# Mutating a minibinder against ATPase inhibitor subunit zeta

The target is ATPase inhibitor subunit zeta from Inquilinus.

Target sequence: MTSLDSRERAIEAAFQHDQETAFRIRTRRDRLLGFWAAELIGFAGAVADAYAADLVAEGVEQRQGSAIARKVRHDLAAHGVSLSAHRLGRKIDALERLARQQVMDESGALAKE

Starting binder sequence: PLTEEEKEIVIKAAERALRVAAKAYDRMVERMEELLSGSNPEEYLKQIQTYAFKVIYLIGLAIELLAPI

The predicted pose of the binder on its target:
């Protein structure tokens, strides 16, 4: 095993880990967003769980990041909750940061310090 | 307990999660077949792993949704 071969394997492993981490962060973000929106709408319990899961499935199916924001704004408006696209965007950004922290904590990122 | 309407909502969400998982599985199998044909093996391997993450996650999500039913 040459040092070049070892470096190639490390780069490939880091890339695969990054893709898995990015997926986990995005799905966590969308799930958190779904629970937040469900609370504003007045969904609770299993129905709130279902709403959040449906939003996650939408995000996995739709490659465009804006699709989630449009769906949430539409659902909120349909239930009498008005929120600007700008304010929703800021909420999504905040939830992405929270999702990143949660995913990194779950993967043991703190233990690598 | 959940009403019949609430159960229908939960079941539809779980069904959608499983449908999206099934699509990701089909993509994974397609990439495995292309890998075996020898075309761009490194590219297809990366795609296979990405689809596998989706399948596992979405099945788990459906299981969680159906647990209280």
């Amino acid at each position: 095993m040459t040092s070049l071969d070892s470096r190639e394997r490390a780069i490939e492993a880091a890339f695969q880990h990054d893709q898995e981490t990015a997926f986990r962060i995005r799905t966590r973000r969308d799930r958190l967003l779904g629970f937040w929106a469900a609370e504003l709408i007045g969904f609770a319990g299993a129905v709130a769980d279902a709403y959040a899961a449906d939003l996650v499935a939408e995000g996995v199916e739709q490659r465009q990041g804006s699709a989630i924001a449009r769906k949430v704004r539409h659902d909120l408006a349909a239930h009498g909750v008005s929120l600007s696209a700008h304010r929703l965007g800021r909420k999504i950004d905040a939830l992405e940061r929270l999702a990143r922290q949660q995913v990194m904590d779950e993967s043991g990122a703190l233990a690598k310090e | 307990p959940l009403t019949e309407e609430e159960k229908e909502i939960v079941i539809k969400a779980a069904e959608r999660a499983l449908r999206v998982a099934a699509k990701a599985y089909d993509r994974m199998v397609e990439r495995m077949e292309e890998l075996l044909s020898g075309s761009n093996p490194e590219e297809y391997l990366k795609q296979i792993q990405t689809y596998a993450f989706k399948v596992i996650y979405l099945i788990g999500l459906a299981i969680e949704l159906l647990a209280p039913i």

Every structure and outcome in this document comes from prediction rather than measurement.

## Design 1

Variant p.Glu6Met/p.Val10Phe/p.Arg16Gln, modelled against the target, shows a large loss in affinity relative to the starting binder. Arg16, on the binder's first helix, forms salt bridges with target Asp54, Glu58 and Glu61, whereas neutral glutamine only grazes that acidic patch. Binder Met6 trades target Val47 for Ala46, which binder Phe10 also touches. Lost charge pairing is a likely cause, though the mutations cannot be separated. The starting binder remains the current lead.

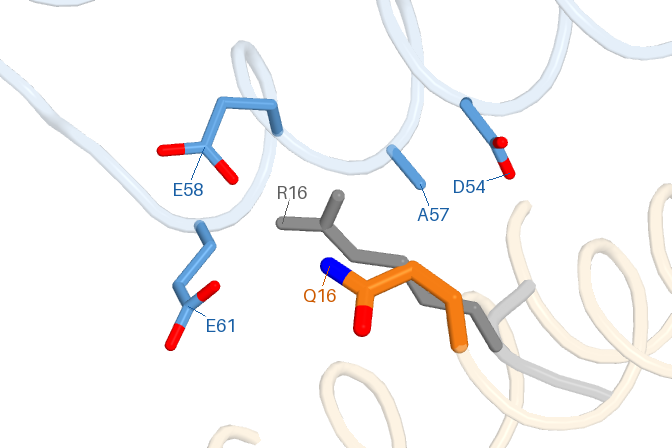
Mutation p.Arg16Gln near target Asp54, Glu58 and Glu61, with the old side chain gray, the new one orange and target residues blue. Throughout, dashed lines are the polar contacts of just the one model drawn; some don't hold up in repeat predictions, and the text doesn't count them.

## Design 2

The p.Thr50Ala variant's affinity is estimated to be close to that of the current lead. At this position on the binder's second helix, threonine and alanine both merely brush target Gln19, so the threonine hydroxyl seems to contribute little. The mutation is not kept.

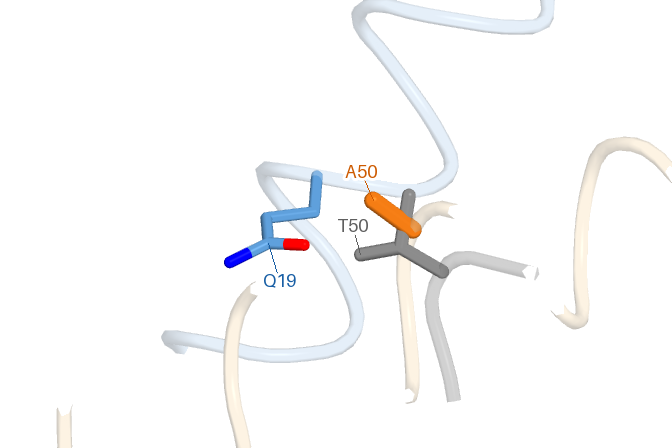
Mutation p.Thr50Ala beside target Gln19.

## Design 3

With p.Glu42Asn/p.Lys54Asn/p.Leu65Met, binding drops, per the model. Along the second helix, the asparagines remove like-charge pairings with target Glu12 and Arg63, but binder position 54 also loses target Phe23. Binder Met65 keeps target Ala53 and swaps Asp49 for Ala50. Any relief from repulsion is apparently outweighed, perhaps by poorer packing, and the current lead stands.

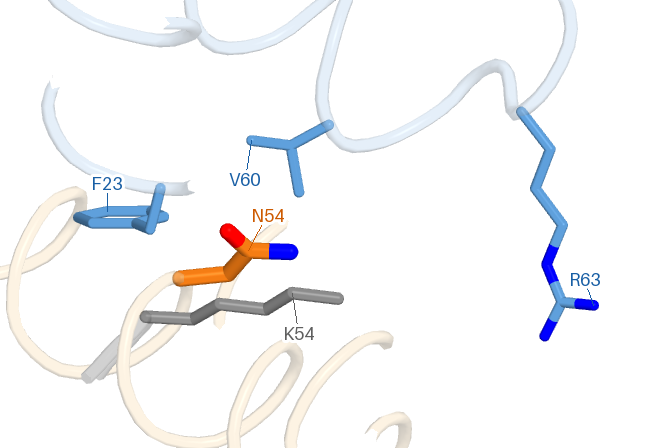
Mutation p.Lys54Asn with target Phe23, Val60 and Arg63.

## Design 4

If p.Ala13Val/p.Lys54Leu/p.Glu64Lys is engineered into the binder, the target is predicted to find it a far looser partner. No reliable bound arrangement emerges, so only the old contacts offer clues. Binder Ala13 sits against target Ala50, where valine may be too bulky, and Lys64 would turn a salt bridge with target Arg31 into repulsion. The set is discarded.

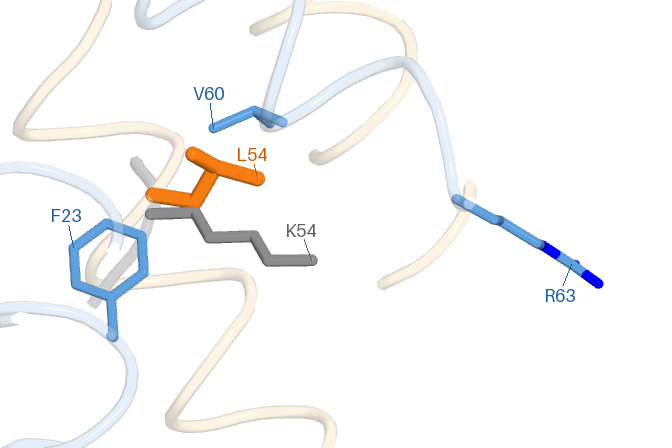
Mutation p.Lys54Leu with target Phe23, Val60 and Arg63.

## Design 5

Predicted affinity for p.Gln49His/p.Tyr51Trp/p.Tyr57Leu goes down. Tyr57, midway along the binder's second helix, spans target Phe23, Thr27 and Val56, while the smaller leucine reaches only Thr27. Binder His49 gains a hydrogen bond to target Gln16, and Trp51 makes no lasting contact. Losing the broad ring at position 57 plausibly costs more than that bond returns. Nothing is carried forward.

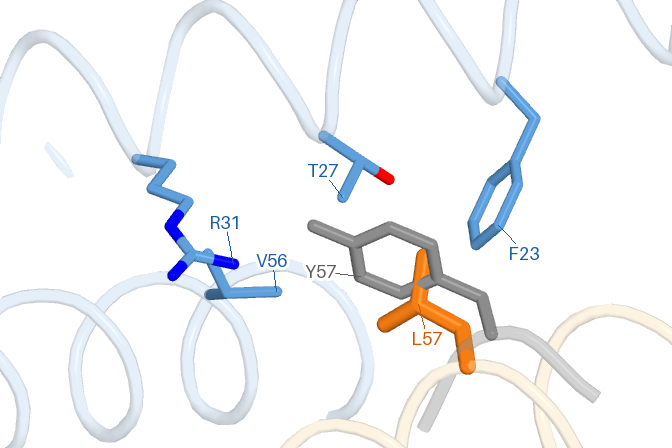
Mutation p.Tyr57Leu among target Phe23, Thr27, Arg31 and Val56.

## Design 6

Variant p.Glu6His/p.Gln49Ser/p.Leu65Phe shows a large computed loss in affinity. Binder His6 still meets target Val47, while Ser49 hardly reaches target Gln16. Binder Phe65 lies against target Ala50 and Ala53, and binder Leu2 and Val10 both lose target Ala46. The bulky ring may unseat this end of the interface, although its effect is not isolated. The current lead stays.

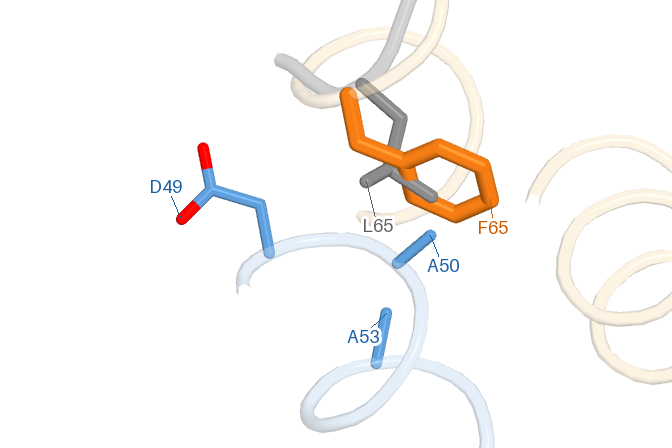
Mutation p.Leu65Phe near target Asp49, Ala50 and Ala53.

## Design 7

The p.Val10Asp variant's affinity is estimated to be far lower than that of the current lead. Valine on the first helix rests against target Ala46, whereas aspartate only skims Ala46 and Ala50. Binder Glu6 also loses target Val47, and binder Arg16 loses its bridge to target Asp54. This single mutation suggests that a carboxylate, which is costly to strip of water, suits this nonpolar surface poorly. Valine is retained.

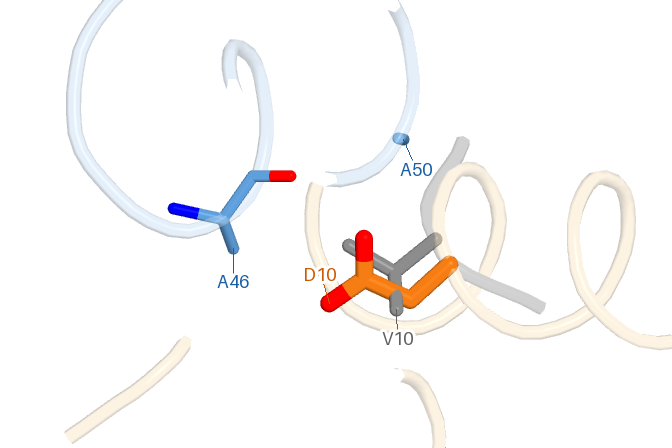
Mutation p.Val10Asp beside target Ala46 and Ala50.

## Design 8

With p.Lys23Leu/p.Leu58His/p.Glu64Ile, modelled binding drops. Binder Lys23 and Glu64 pair with target Glu61 and Arg31, respectively, and their nonpolar replacements find no stable partner. Binder His58 reaches target Phe23, but binder Tyr57 and Leu61 lose target Val56. Both the missing salt bridges and the rearranged packing may contribute, and the set is dropped.

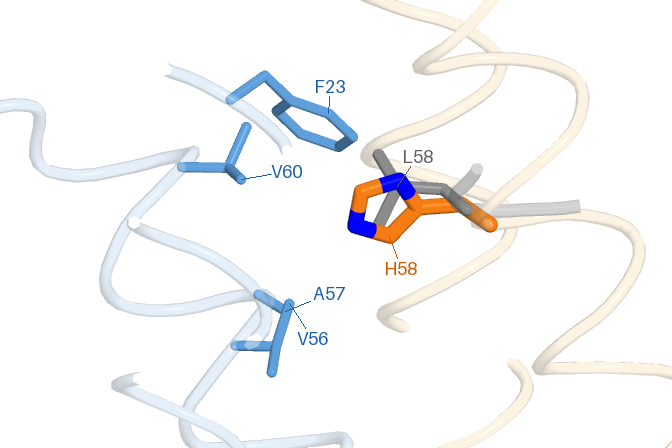
Mutation p.Leu58His among target Phe23, Val56, Ala57 and Val60.

## Design 9

Engineering in p.Ile9Phe/p.Thr50Gln/p.Phe53Leu is predicted to make the binder a tighter partner. On the binder's first helix, Ile9 scarcely reaches target Ala50, whereas phenylalanine covers Val47, Ala50 and Tyr51. On the second, the longer Gln50 settles against target Gln19, and Leu53 preserves the contacts with target Glu20 and Phe23. Fuller coverage of a hydrophobic patch is an attractive explanation, but the credit belongs to the whole set. This design becomes the current lead.

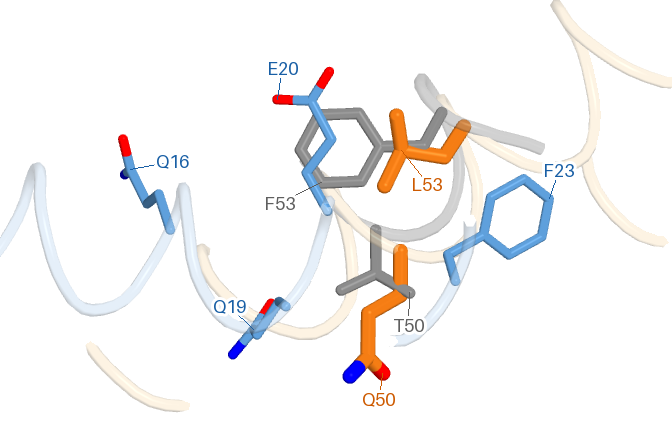
Mutations p.Phe53Leu/p.Thr50Gln with target Gln16, Gln19, Glu20 and Phe23.

## Design 10

Predicted affinity for p.Asn40Asp/p.Lys46Arg/p.Ile59Thr stays about the same. Binder positions 40, in a loop, and 59, on the second helix, have no persistent target contact before or after. Binder Arg46 keeps target Gln19 and adds Phe15, while binder Glu42 again approaches the like-charged target Glu12. These shifts may be minor or may cancel, and none of the mutations is kept.

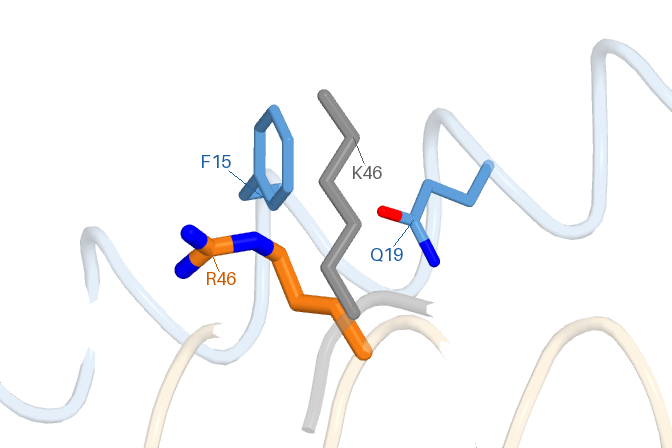
Mutation p.Lys46Arg beside target Phe15 and Gln19.

## Design 11

Variant p.Phe9Trp/p.Val10Phe/p.Leu53Phe, modelled against the target, shows a loss in affinity. Binder Trp9 adds target Phe43, and binder Phe10 adds target Asp49. However, binder Leu2 loses target Ala46, binder Glu6 shifts off target Val47, and the restored Phe53 misses target Phe23. Larger rings may displace their neighbours, so touching more residues need not mean a better fit. The current lead is unchanged.

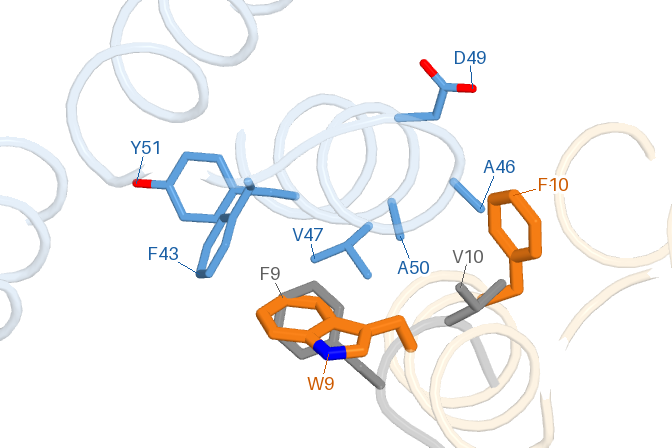
Mutations p.Phe9Trp/p.Val10Phe with target Phe43, Ala46, Val47, Asp49, Ala50 and Tyr51.

## Design 12

The p.Gln49Ser variant's estimated affinity is close to that of the current lead. In the lead, this second-helix glutamine only grazes target Gln19. Serine forms a hydrogen bond to target Gln16, while binder Lys46 loses target Gln19. The new bond may simply replace one to water. The mutation is not adopted, but its neutrality here suggests that the other mutations drove the loss in design 6.

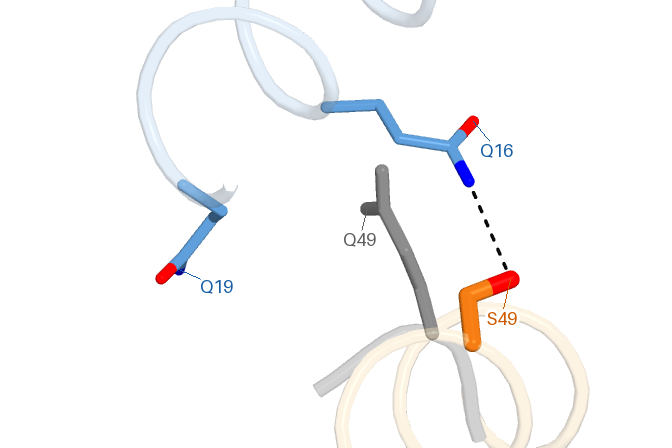
Mutation p.Gln49Ser near target Gln16 and Gln19.

## Design 13

With p.Ala17Leu, binding holds steady, per the model. Alanine on the first helix lightly touches target Ala57, and leucine engages both Ala53 and Ala57. Binder Leu58 meanwhile loses target Ala57, so one leucine seems to take over surface that another already covers. Alanine stays.

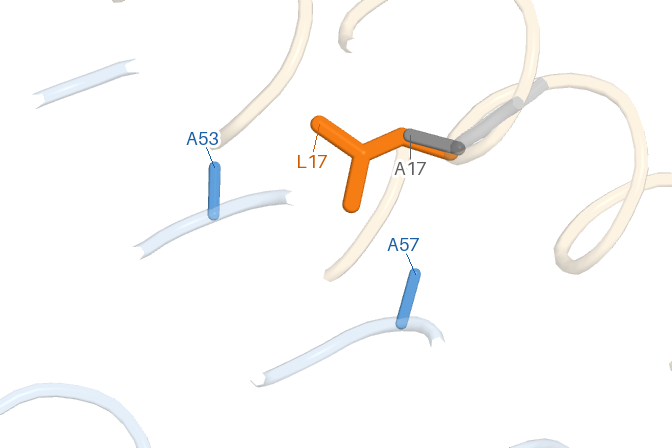
Mutation p.Ala17Leu beside target Ala53 and Ala57.

## Design 14

If the binder carries p.Arg16Phe/p.Lys46Arg/p.Leu61Thr, the target is expected to find it a much looser partner. Binder Phe16 lies across target Asp54, Ala57 and Glu58 but cannot form arginine's salt bridges. Binder Arg46 meets target Phe15 instead of Gln19, and Thr61 still touches target Ala53. As in design 1, leaving the acidic patch without arginine is the main suspect, though the smaller, polar Thr61 may contribute. The set is rejected.

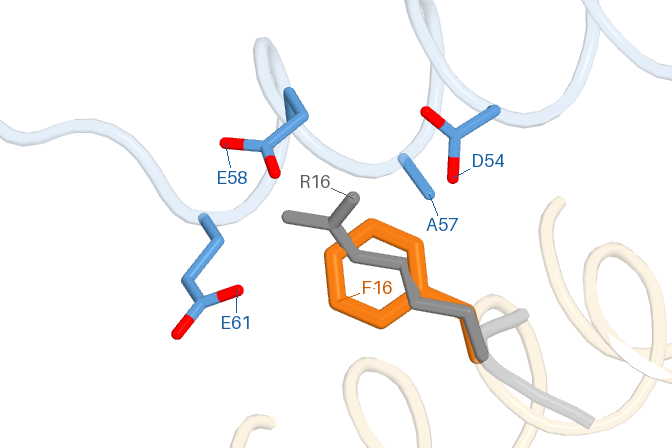
Mutation p.Arg16Phe with target Asp54, Ala57, Glu58 and Glu61.

## Design 15

Predicted affinity for p.Ala13Arg/p.Arg16Leu/p.Lys54Leu goes down sharply. The model cannot place this binder with confidence, so its contacts are unknown. Arginine may crowd the spot where binder Ala13 meets target Ala50, and Leu16 cannot pair with the target's acidic patch. Design 4 also combines a larger residue 13 with Leu54, leaving those effects entangled. The current lead stands.

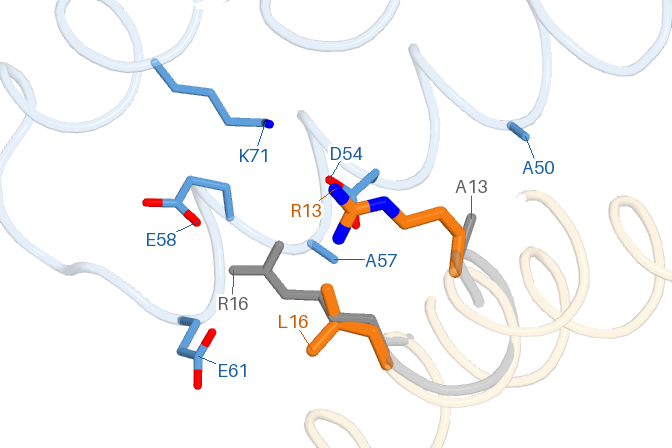
Mutations p.Arg16Leu/p.Ala13Arg laid onto the earlier design's pose, near target Ala50, Asp54, Glu58 and Glu61.

## Design 16

Variant p.Lys54Glu shows a computed gain in affinity. Like lysine, this second-helix glutamate lies against target Phe23 and Val60, but it adds a salt bridge to target Arg63. Binder Tyr51 now leans on that arginine too, although binder Lys46 and Gln50 lose their packing against target Gln19.

The likely benefit is a complementary charge with local packing preserved, a combination that neither asparagine nor leucine offers. The mutation joins those from design 9 in the current lead.

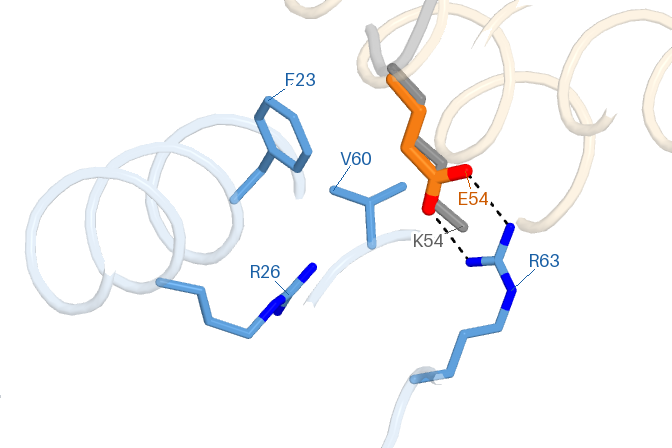
Mutation p.Lys54Glu among target Phe23, Arg26, Val60 and Arg63.

## Design 17

The p.Ala24Asn/p.Lys46Arg/p.Pro68Lys variant's affinity is estimated to be about that of the current lead. Binder Asn24 just brushes target Val60 and Arg63, and Arg46 repeats lysine's contacts with target Phe15 and Gln19. In the binder's terminal loop, Lys68 newly touches target Ala46 and forms a salt bridge with Asp49. The contacts do not explain why this brings no gain. The set is not kept.

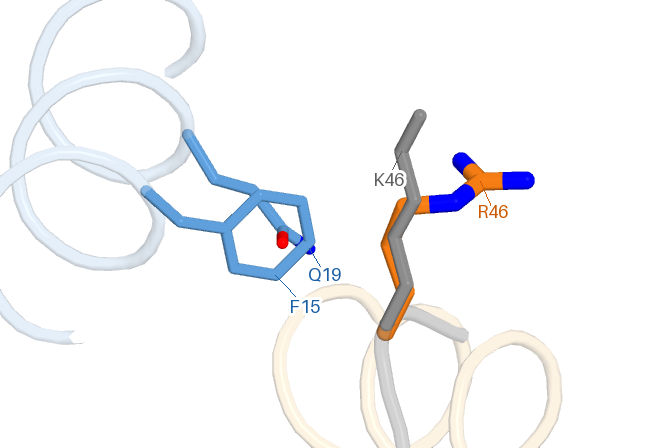
Mutation p.Lys46Arg with target Phe15 and Gln19.

## Design 18

With p.Glu6Ser/p.Leu58Lys/p.Leu61Asn, modelled binding drops steeply, and no dependable complex is found. In the current lead, binder Leu58 covers target Ala57 and Val60, while binder Leu61 covers target Ala53 and Val56. Charged and polar replacements probably suit this hydrophobic strip poorly, and the short Ser6 may also lose target Val47. The mutations are discarded.

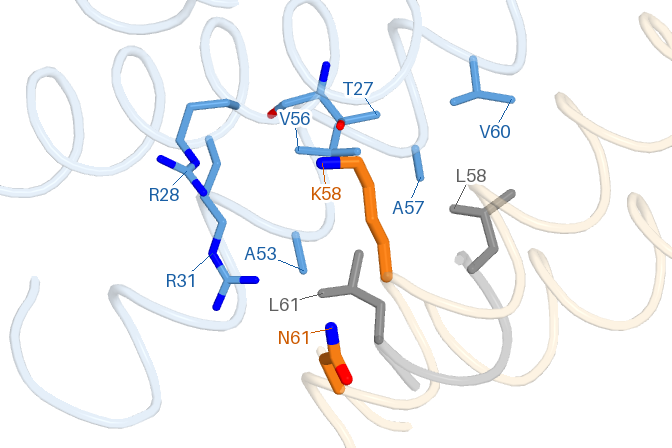
Mutations p.Leu58Lys/p.Leu61Asn laid onto the earlier design's pose, near target Ala53, Val56, Ala57 and Val60.

## What the predictions favor

The best design overall is design 16, which carries p.Ile9Phe/p.Thr50Gln/p.Phe53Leu/p.Lys54Glu. It is predicted to bind better than the starting binder, with a confidently modelled interface.

Final binder sequence: PLTEEEKEFVIKAAERALRVAAKAYDRMVERMEELLSGSNPEEYLKQIQQYALEVIYLIGLAIELLAPI

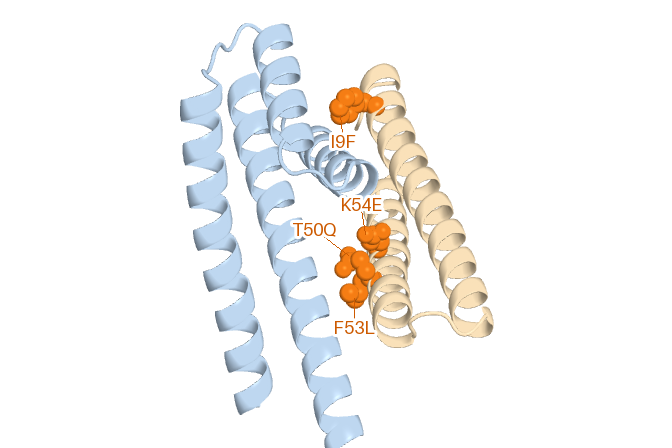
The final complex, with the target pale blue, the binder pale orange and side chains that differ from the start as orange spheres.

The predictions favor well-sized nonpolar side chains along the target helix running from Ala46 through Val60. On the binder's first helix, that means an aromatic Phe9, a compact Val10, a small Ala13 and Val20. On its second, Leu58, Leu61 and Leu65 cover the same target helix, while Leu53 and the broad Tyr57 engage target Phe23.

Around this core, they favor complementary charges. Binder Arg16 faces target Asp54, Glu58 and Glu61, with binder Lys23 also pairing with Glu61. Binder Glu54 and Glu64 meet target Arg63 and Arg31, respectively, and the polar Gln50 hydrogen-bonds to target Arg26. Only Glu54 has a benefit isolated by a single mutation.

The clearest thing to avoid is aspartate at binder position 10. Combined mutations also argue against removing Arg16, enlarging positions 10, 13 or 65, shrinking Tyr57, or making Leu58 and Leu61 polar. Extra contacts at binder positions 17, 46, 49 and 68 bring no predicted gain in the designs tried.